# Side-chain replacements in a minibinder against a Streptosporangiales monooxygenase family protein

The target was an antibiotic biosynthesis monooxygenase family protein from Streptosporangiales, or possibly one domain of it.

Target sequence: MIAVTRFTVPAEEAESFTGQARSVLTALETMPGHDGGRLARAMDDQDLWLMITEWEGAGFYRRALSNFEVRMAILPLMTYMINEPGAYEPV

Starting binder sequence: MREITDEEIEELERLVKEHMSLDPNYRKAVGSIIIATKSKDPETRRRAREALAEFFEPLKKRIASQ

The predicted pose of the binder on its target:
């Protein structure tokens, strides 16, 4: 299972955002079923960022999002999130 | 100002509901942190209030820039 979250981040906030996003990846890495995670910046739009994580299944992903420490880490990112479907099934 | 009031927490919750069309799991995340502001554990209360205080100003700025 693949989770993708995109963010719009003003350039002057990129350094702070990067630290916050990496803290989220670190928190998710400790959760059961975690299979990988990456943070990336769009090559053609410097304000556009992508977080991609991989999970053994959708249940693992949803349970990870219910963890209190994960929720605390995600909170500062929420102002940047693009509201769109983020859960994908590999084909 | 890092000390967020109960009135500000109520406003924060309202703003999230009105302006952030979030996956239910993300809305639950905000709700659980708000609940944690009344935890029996003092450190959990402090961490939750500090996190909400730090989130509130950026949230207001994001909404104002729409």
């Amino acid at each position: 299972m693949i989770a993708v979250t995109r963010f719009t981040v003003p350039a002057e906030e990129a350094e702070s955002f990067t630290g916050q996003a990496r803290s989220v990846l670190t928190a998710l890495e400790t959760m059961p079923g975690h299979d990988g995670g990456r943070l990336a910046r769009a090559m053609d739009d410097q304000d556009l960022w992508l977080m991609i994580t991989e999970w053994e299944g959708a249940g693992f992903y949803r349970r990870a999002l219910s963890n209190f420490e994960v929720r605390m880490a995600i909170l500062p990112l929420m102002t940047y999130m693009i509201n769109e479907p983020g859960a994908y099934e590999p084909v | 100002m890092r000390e967020i009031t109960d009135e500000e927490i109520e406003e924060l919750e309202r703003l999230v509901k009105e302006h952030m069309s979030l996956d239910p799991n993300y809305r639950k995340a905000v709700g659980s942190i708000i609940i944690a502001t009344k935890s029996k554990d003092p450190e959990t209360r402090r961490r939750a209030r500090e996190a909400l205080a730090e989130f509130f100003e950026p949230l207001k700025k994001r909404i104002a820039s729409q």

Every structure and outcome described here was computed, and none was measured.

## 1. L22S and R47I

One would expect the candidate with binder replacements L22S and R47I to bind far more weakly than the starting design, which served as the baseline. Loop residue L22 had only grazed the target's M78 and N83, whereas R47, in helix 3, had formed a salt bridge with the target's E69. Isoleucine cannot supply that charge, and serine offers little hydrophobic surface. The candidate could not be placed reliably on the target, and neither replacement could be blamed alone.

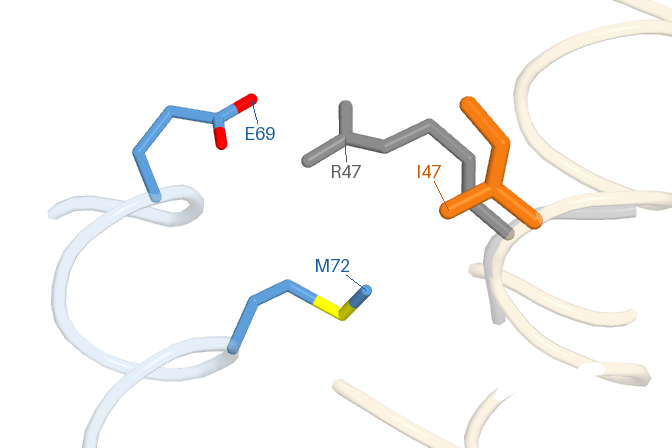
R47I near target E69 and M72, with the variant laid onto the earlier pose and the old side chain in gray, the new in orange and target residues in blue. Here and below, any dashes link polar atoms that lie close in one sampled model; the text follows the consensus of the predictions, so the two can differ.

## 2. S32E

Predicted binding after S32E was much weaker. In helix 2 of the binder, S32 had rested against the target's R71 and hydrogen-bonded to it. Glutamate kept the packing and formed a salt bridge, while binder H19 and L22 gained backbone hydrogen bonds to target N83. However, binder I33 lost contact with target M72, and binder A36 with target F68. The longer side chain may have bought its ion pair at the expense of hydrophobic fit.

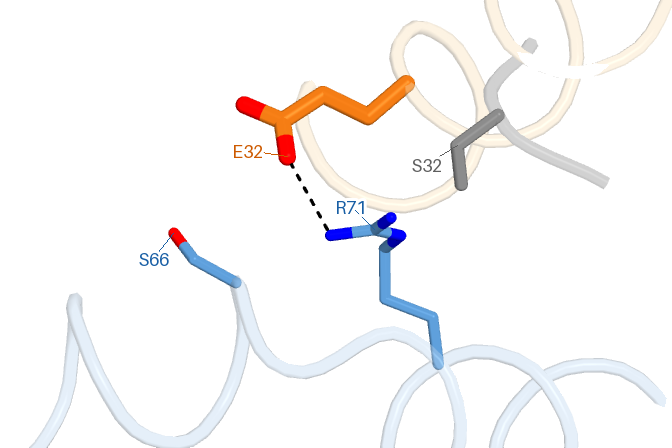
S32E with target residues S66 and R71.

## 3. A48V

The computed consequence of A48V was a loss of binding strength. A48, in binder helix 3, had just reached the target's M72. Valine packed against both M72 and F68 of the target, but binder A36 no longer met F68. The branched side chain perhaps crowded a site that was already adequately filled.

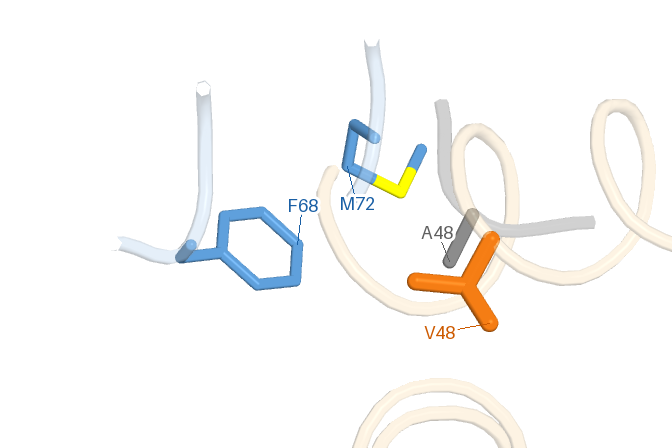
A48V with target residues F68 and M72.

## 4. L52F

L52F amounted to a large downgrade in predicted binding. The leucine, also in binder helix 3, had lain at the edge of contact with the target's L75. With phenylalanine there, no dependable arrangement of the complex emerged. A rigid ring may have been too bulky for the space, although no contacts were available to confirm this.

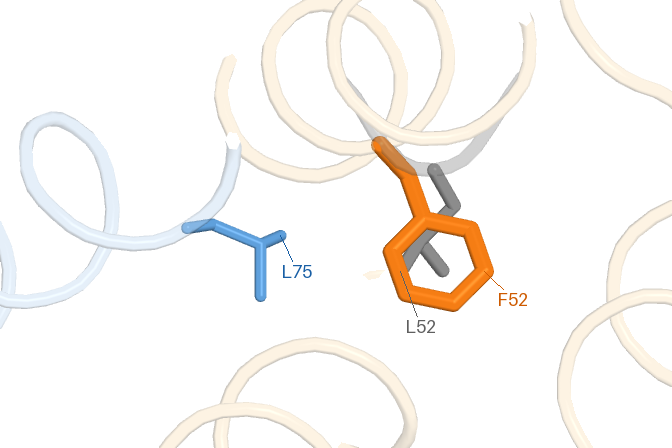
L52F beside target residue L75.

## 5. I33L and R62M

In the model, I33L with R62M appeared to leave the binder far worse at binding. I33, in helix 2, had packed against the target's M72 and L75, and leucine extended this to F68. R62, in helix 3, had lain against target T79 and donated a hydrogen bond to its backbone. Methionine preserved only the packing.

Elsewhere, the backbone hydrogen bond to target N83 passed from binder S21 to L22, binder N25 reached target Y61, and binder F55 lost target M78. The missing donor at position 62 was a plausible cost, but the replacements were not tested separately.

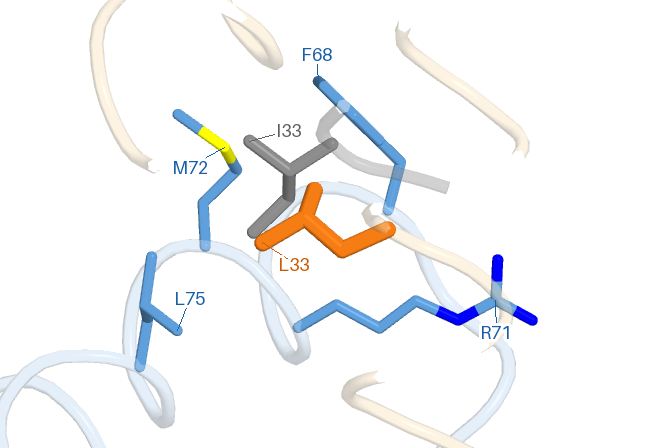
I33L among target residues F68, R71, M72 and L75.

## 6. L22N

Carrying L22N, the binder was severely impaired in predicted binding relative to the baseline. Leucine's light touch on the target's M78 and N83 gave way to an asparagine with no persistent target contact. So small a loss hardly explained the result. A hydrophobic side chain here may have helped to shape the binder's loop.

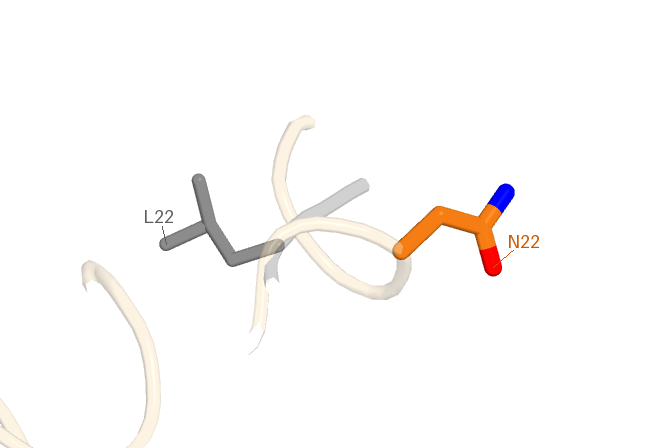
L22N, with the old binder laid onto the new pose and no target residue close enough to be drawn.

## 7. A48S

The A48S candidate would be expected to bind about as tightly as the baseline. Serine, like alanine, only skimmed the target's M72. In the binder's loop, L22 settled against target N83 and took over the backbone hydrogen bond from S21. Together with A48V, this suggested that small size mattered more than polarity at position 48. The starting design remained the baseline.

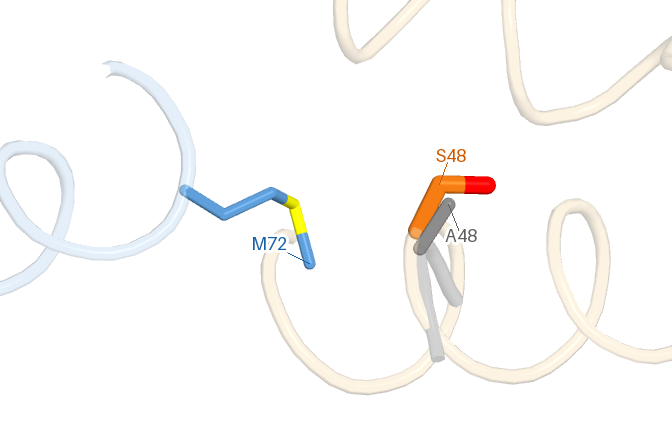
A48S beside target residue M72.

## 8. S21D and R62K

Binding after S21D and R62K was predicted to be stronger. Binder loop residue S21 had made a backbone hydrogen bond to the target's N83. Aspartate both hydrogen-bonded to N83 and packed against it, a reasonable pairing because a carboxylate can accept hydrogen bonds from an amide. Lysine at binder position 62, unlike the earlier methionine, preserved the hydrogen bond to the backbone of target T79 along with the packing.

The visible change lay at position 21, but the credit could not be divided. Both replacements entered the baseline.

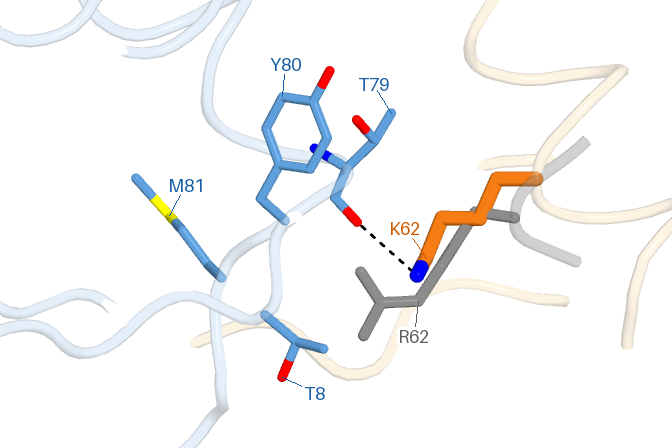
R62K with target residues T8, T79, Y80 and M81.

## 9. K61A

For complex formation, the modelled consequence of K61A was a heavy loss. K61, in binder helix 3, had made only marginal contact with the target's E13, yet the alanine candidate yielded no trustworthy pose. Lysine may have contributed a longer-range attraction to that glutamate, but the contacts alone did not account for so large an effect.

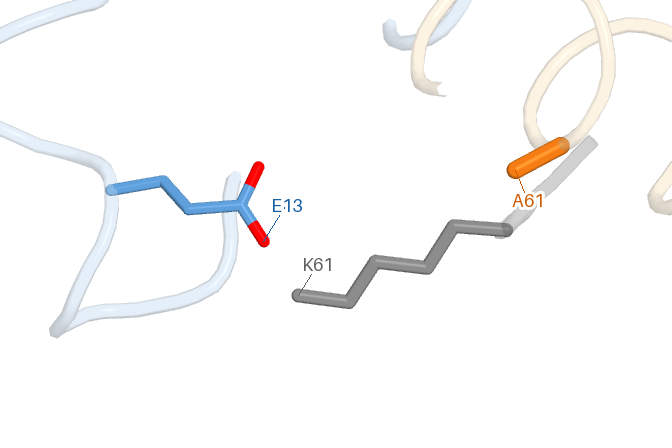
K61A near target residue E13, with the variant laid onto the earlier design's pose.

## 10. R47E

R47E was best regarded as a major downgrade to predicted binding. It removed the salt bridge to the target's E69 and put a negative charge where a positive one had been. The glutamate lay against target F68 instead, and the binder shifted. Binder Y26 and A29 made new contacts with target M78, while binder M20 lost M78 and binder D21 lost target N83.

Loss of the ion pair, perhaps compounded by repulsion, probably unseated the binder. This reading also fitted the first candidate, which lacked the same arginine.

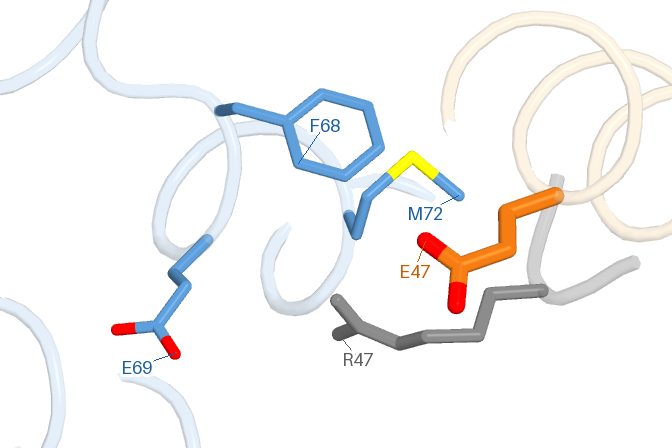
R47E with target residues F68, E69 and M72.

## 11. S32P

In the model, S32P appeared to make the binder much poorer at binding. Proline still lay against the target's R71 but could not reproduce serine's hydrogen bond. It also lacks a backbone NH and may have distorted helix 2. New contacts from binder L22 to target M81 and from binder Y26 to target Y61 did not compensate.

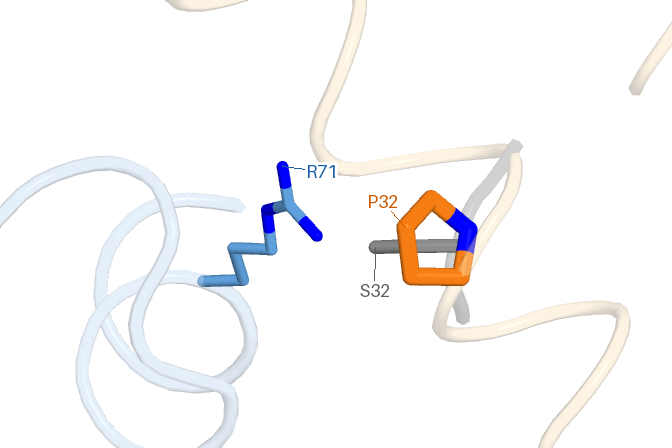
S32P beside target residue R71.

## 12. L22H and S32D

With L22H and S32D, the binder was greatly impaired in computed binding compared with the baseline. Binder L22 had by then been packing against the target's M78, and binder S32 still held target R71. The candidate had no credible docked position, so its contacts could not be read. Either replacement might have sufficed, since a polar residue at 22 and an acidic one at 32 had each fared badly alone.

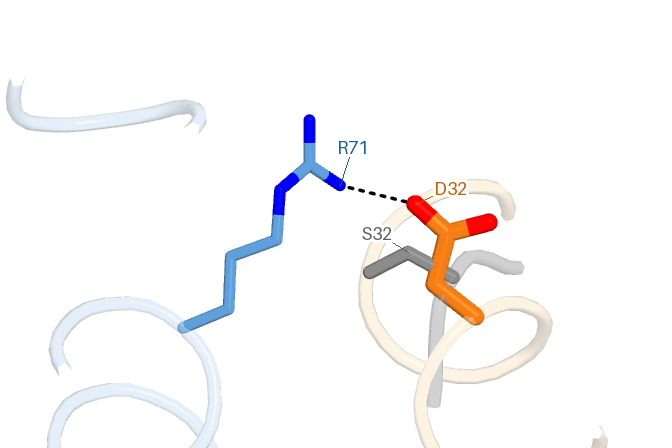
S32D near target residue R71.

## 13. L22M

One would expect the L22M candidate to bind about as well as the baseline. Methionine packed against the target's M78 just as leucine had. Set beside the serine, asparagine and histidine candidates, this suggested that the loop position needed hydrophobic character more than one exact shape. The baseline kept leucine.

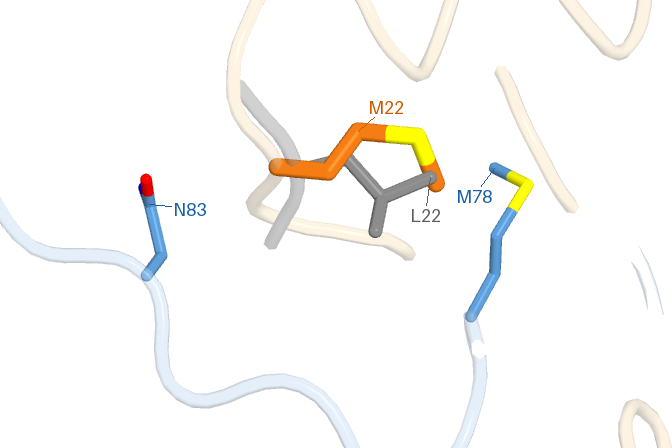
L22M with target residues M78 and N83.

## 14. D21G and Y26P

Binding after D21G and Y26P was computed to be weaker. Glycine in the binder's loop gave up aspartate's hydrogen bond and packing with target N83. Y26, in helix 2, had hydrogen-bonded to the target's T5 and covered its I74 and M81, whereas proline reached only target M78. Binder L59 gained contact with target T79. Both replacements removed polar groups and contact surface, so either could have caused the decline.

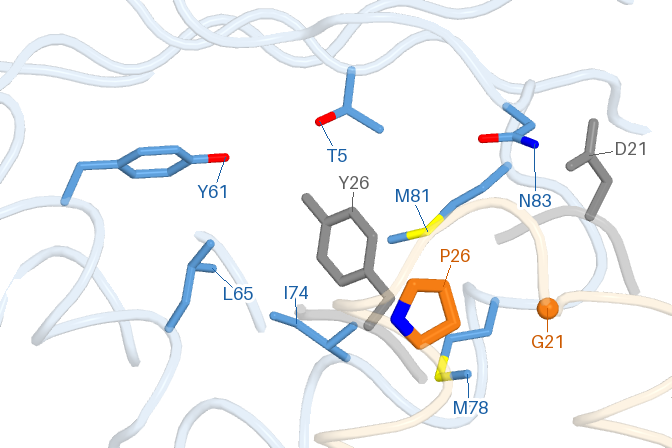
Y26P and D21G with target residues T5, Y61, L65, I74, M78, M81 and N83.

## 15. K28R

The predicted consequence of K28R was a gain in binding. K28, in binder helix 2, had brushed the target's R71, and arginine placed its positive charge close to that like-charged residue. Binder Y26 meanwhile regained packing on target M78 and lost its hydrogen bond to target T5. Guanidinium groups can stack despite their charge, but the contacts did not clearly explain the improvement. K28R was carried forward.

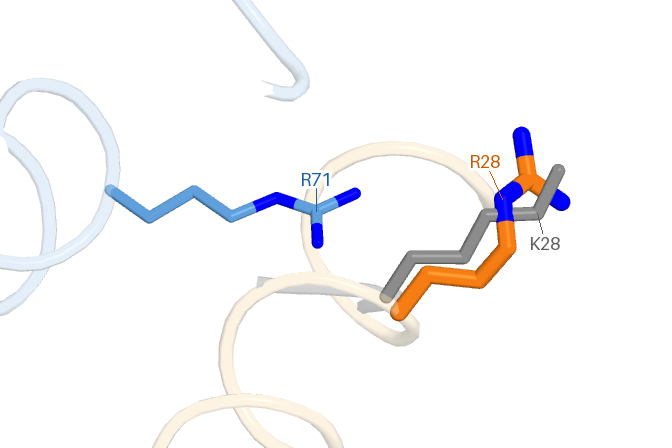
K28R beside target residue R71.

## 16. P58A

P58A counted as an upgrade to modelled binding. Neither proline nor alanine at this position in binder helix 3 made lasting contact with the target, and the only change at the interface was that binder F55 lost target M78. The benefit was therefore probably indirect. Alanine restores a backbone NH and may have steadied the helix leading to K62. The replacement was retained.

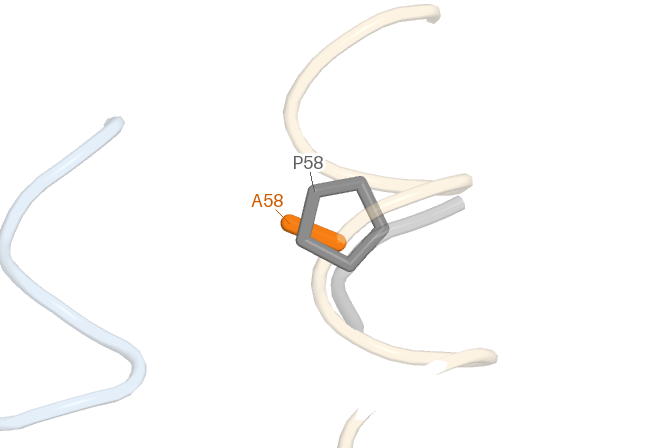
P58A, with no target residue close enough to be drawn.

## What the predictions favored

The best design combined S21D, K28R, P58A and R62K. It was predicted to bind far better than the starting design, with a confidently modelled interface.

Final binder sequence: MREITDEEIEELERLVKEHMDLDPNYRRAVGSIIIATKSKDPETRRRAREALAEFFEALKKKIASQ

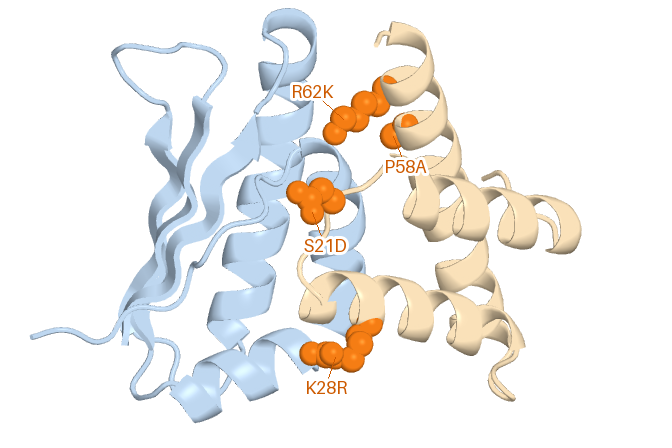
The whole final complex, with the target in pale blue, the binder in pale orange and side chains that differ from the start as orange spheres.

The predictions favored hydrophobic coverage of the target's helical surface. Binder M20, Y26 and V30 gathered around target M78, with Y26 also reaching I74 and M81. Binder I33, A51 and F55 covered target M72 and L75, while binder A36 and T44 met target F68. Several of these positions were never varied, so their roles rested on contacts alone.

Around this patch, the models favored specific polar partners: a positive residue at binder 47 for target E69, a small serine at 32 for target R71, aspartate at 21 for target N83, and a long hydrogen-bond donor at 62 for the backbone of target T79. The last two preferences came only from paired replacements. Away from the main contacts, leucine or methionine at 22, arginine at 28, alanine at 58 and lysine at 61 were preferred.

The predictions disfavored added bulk at binder positions 48 and 52, polar residues at 22, acids or proline at 32, and charge reversal at 47. A new salt bridge or extra packing did not ensure better predicted binding when neighboring contacts were lost.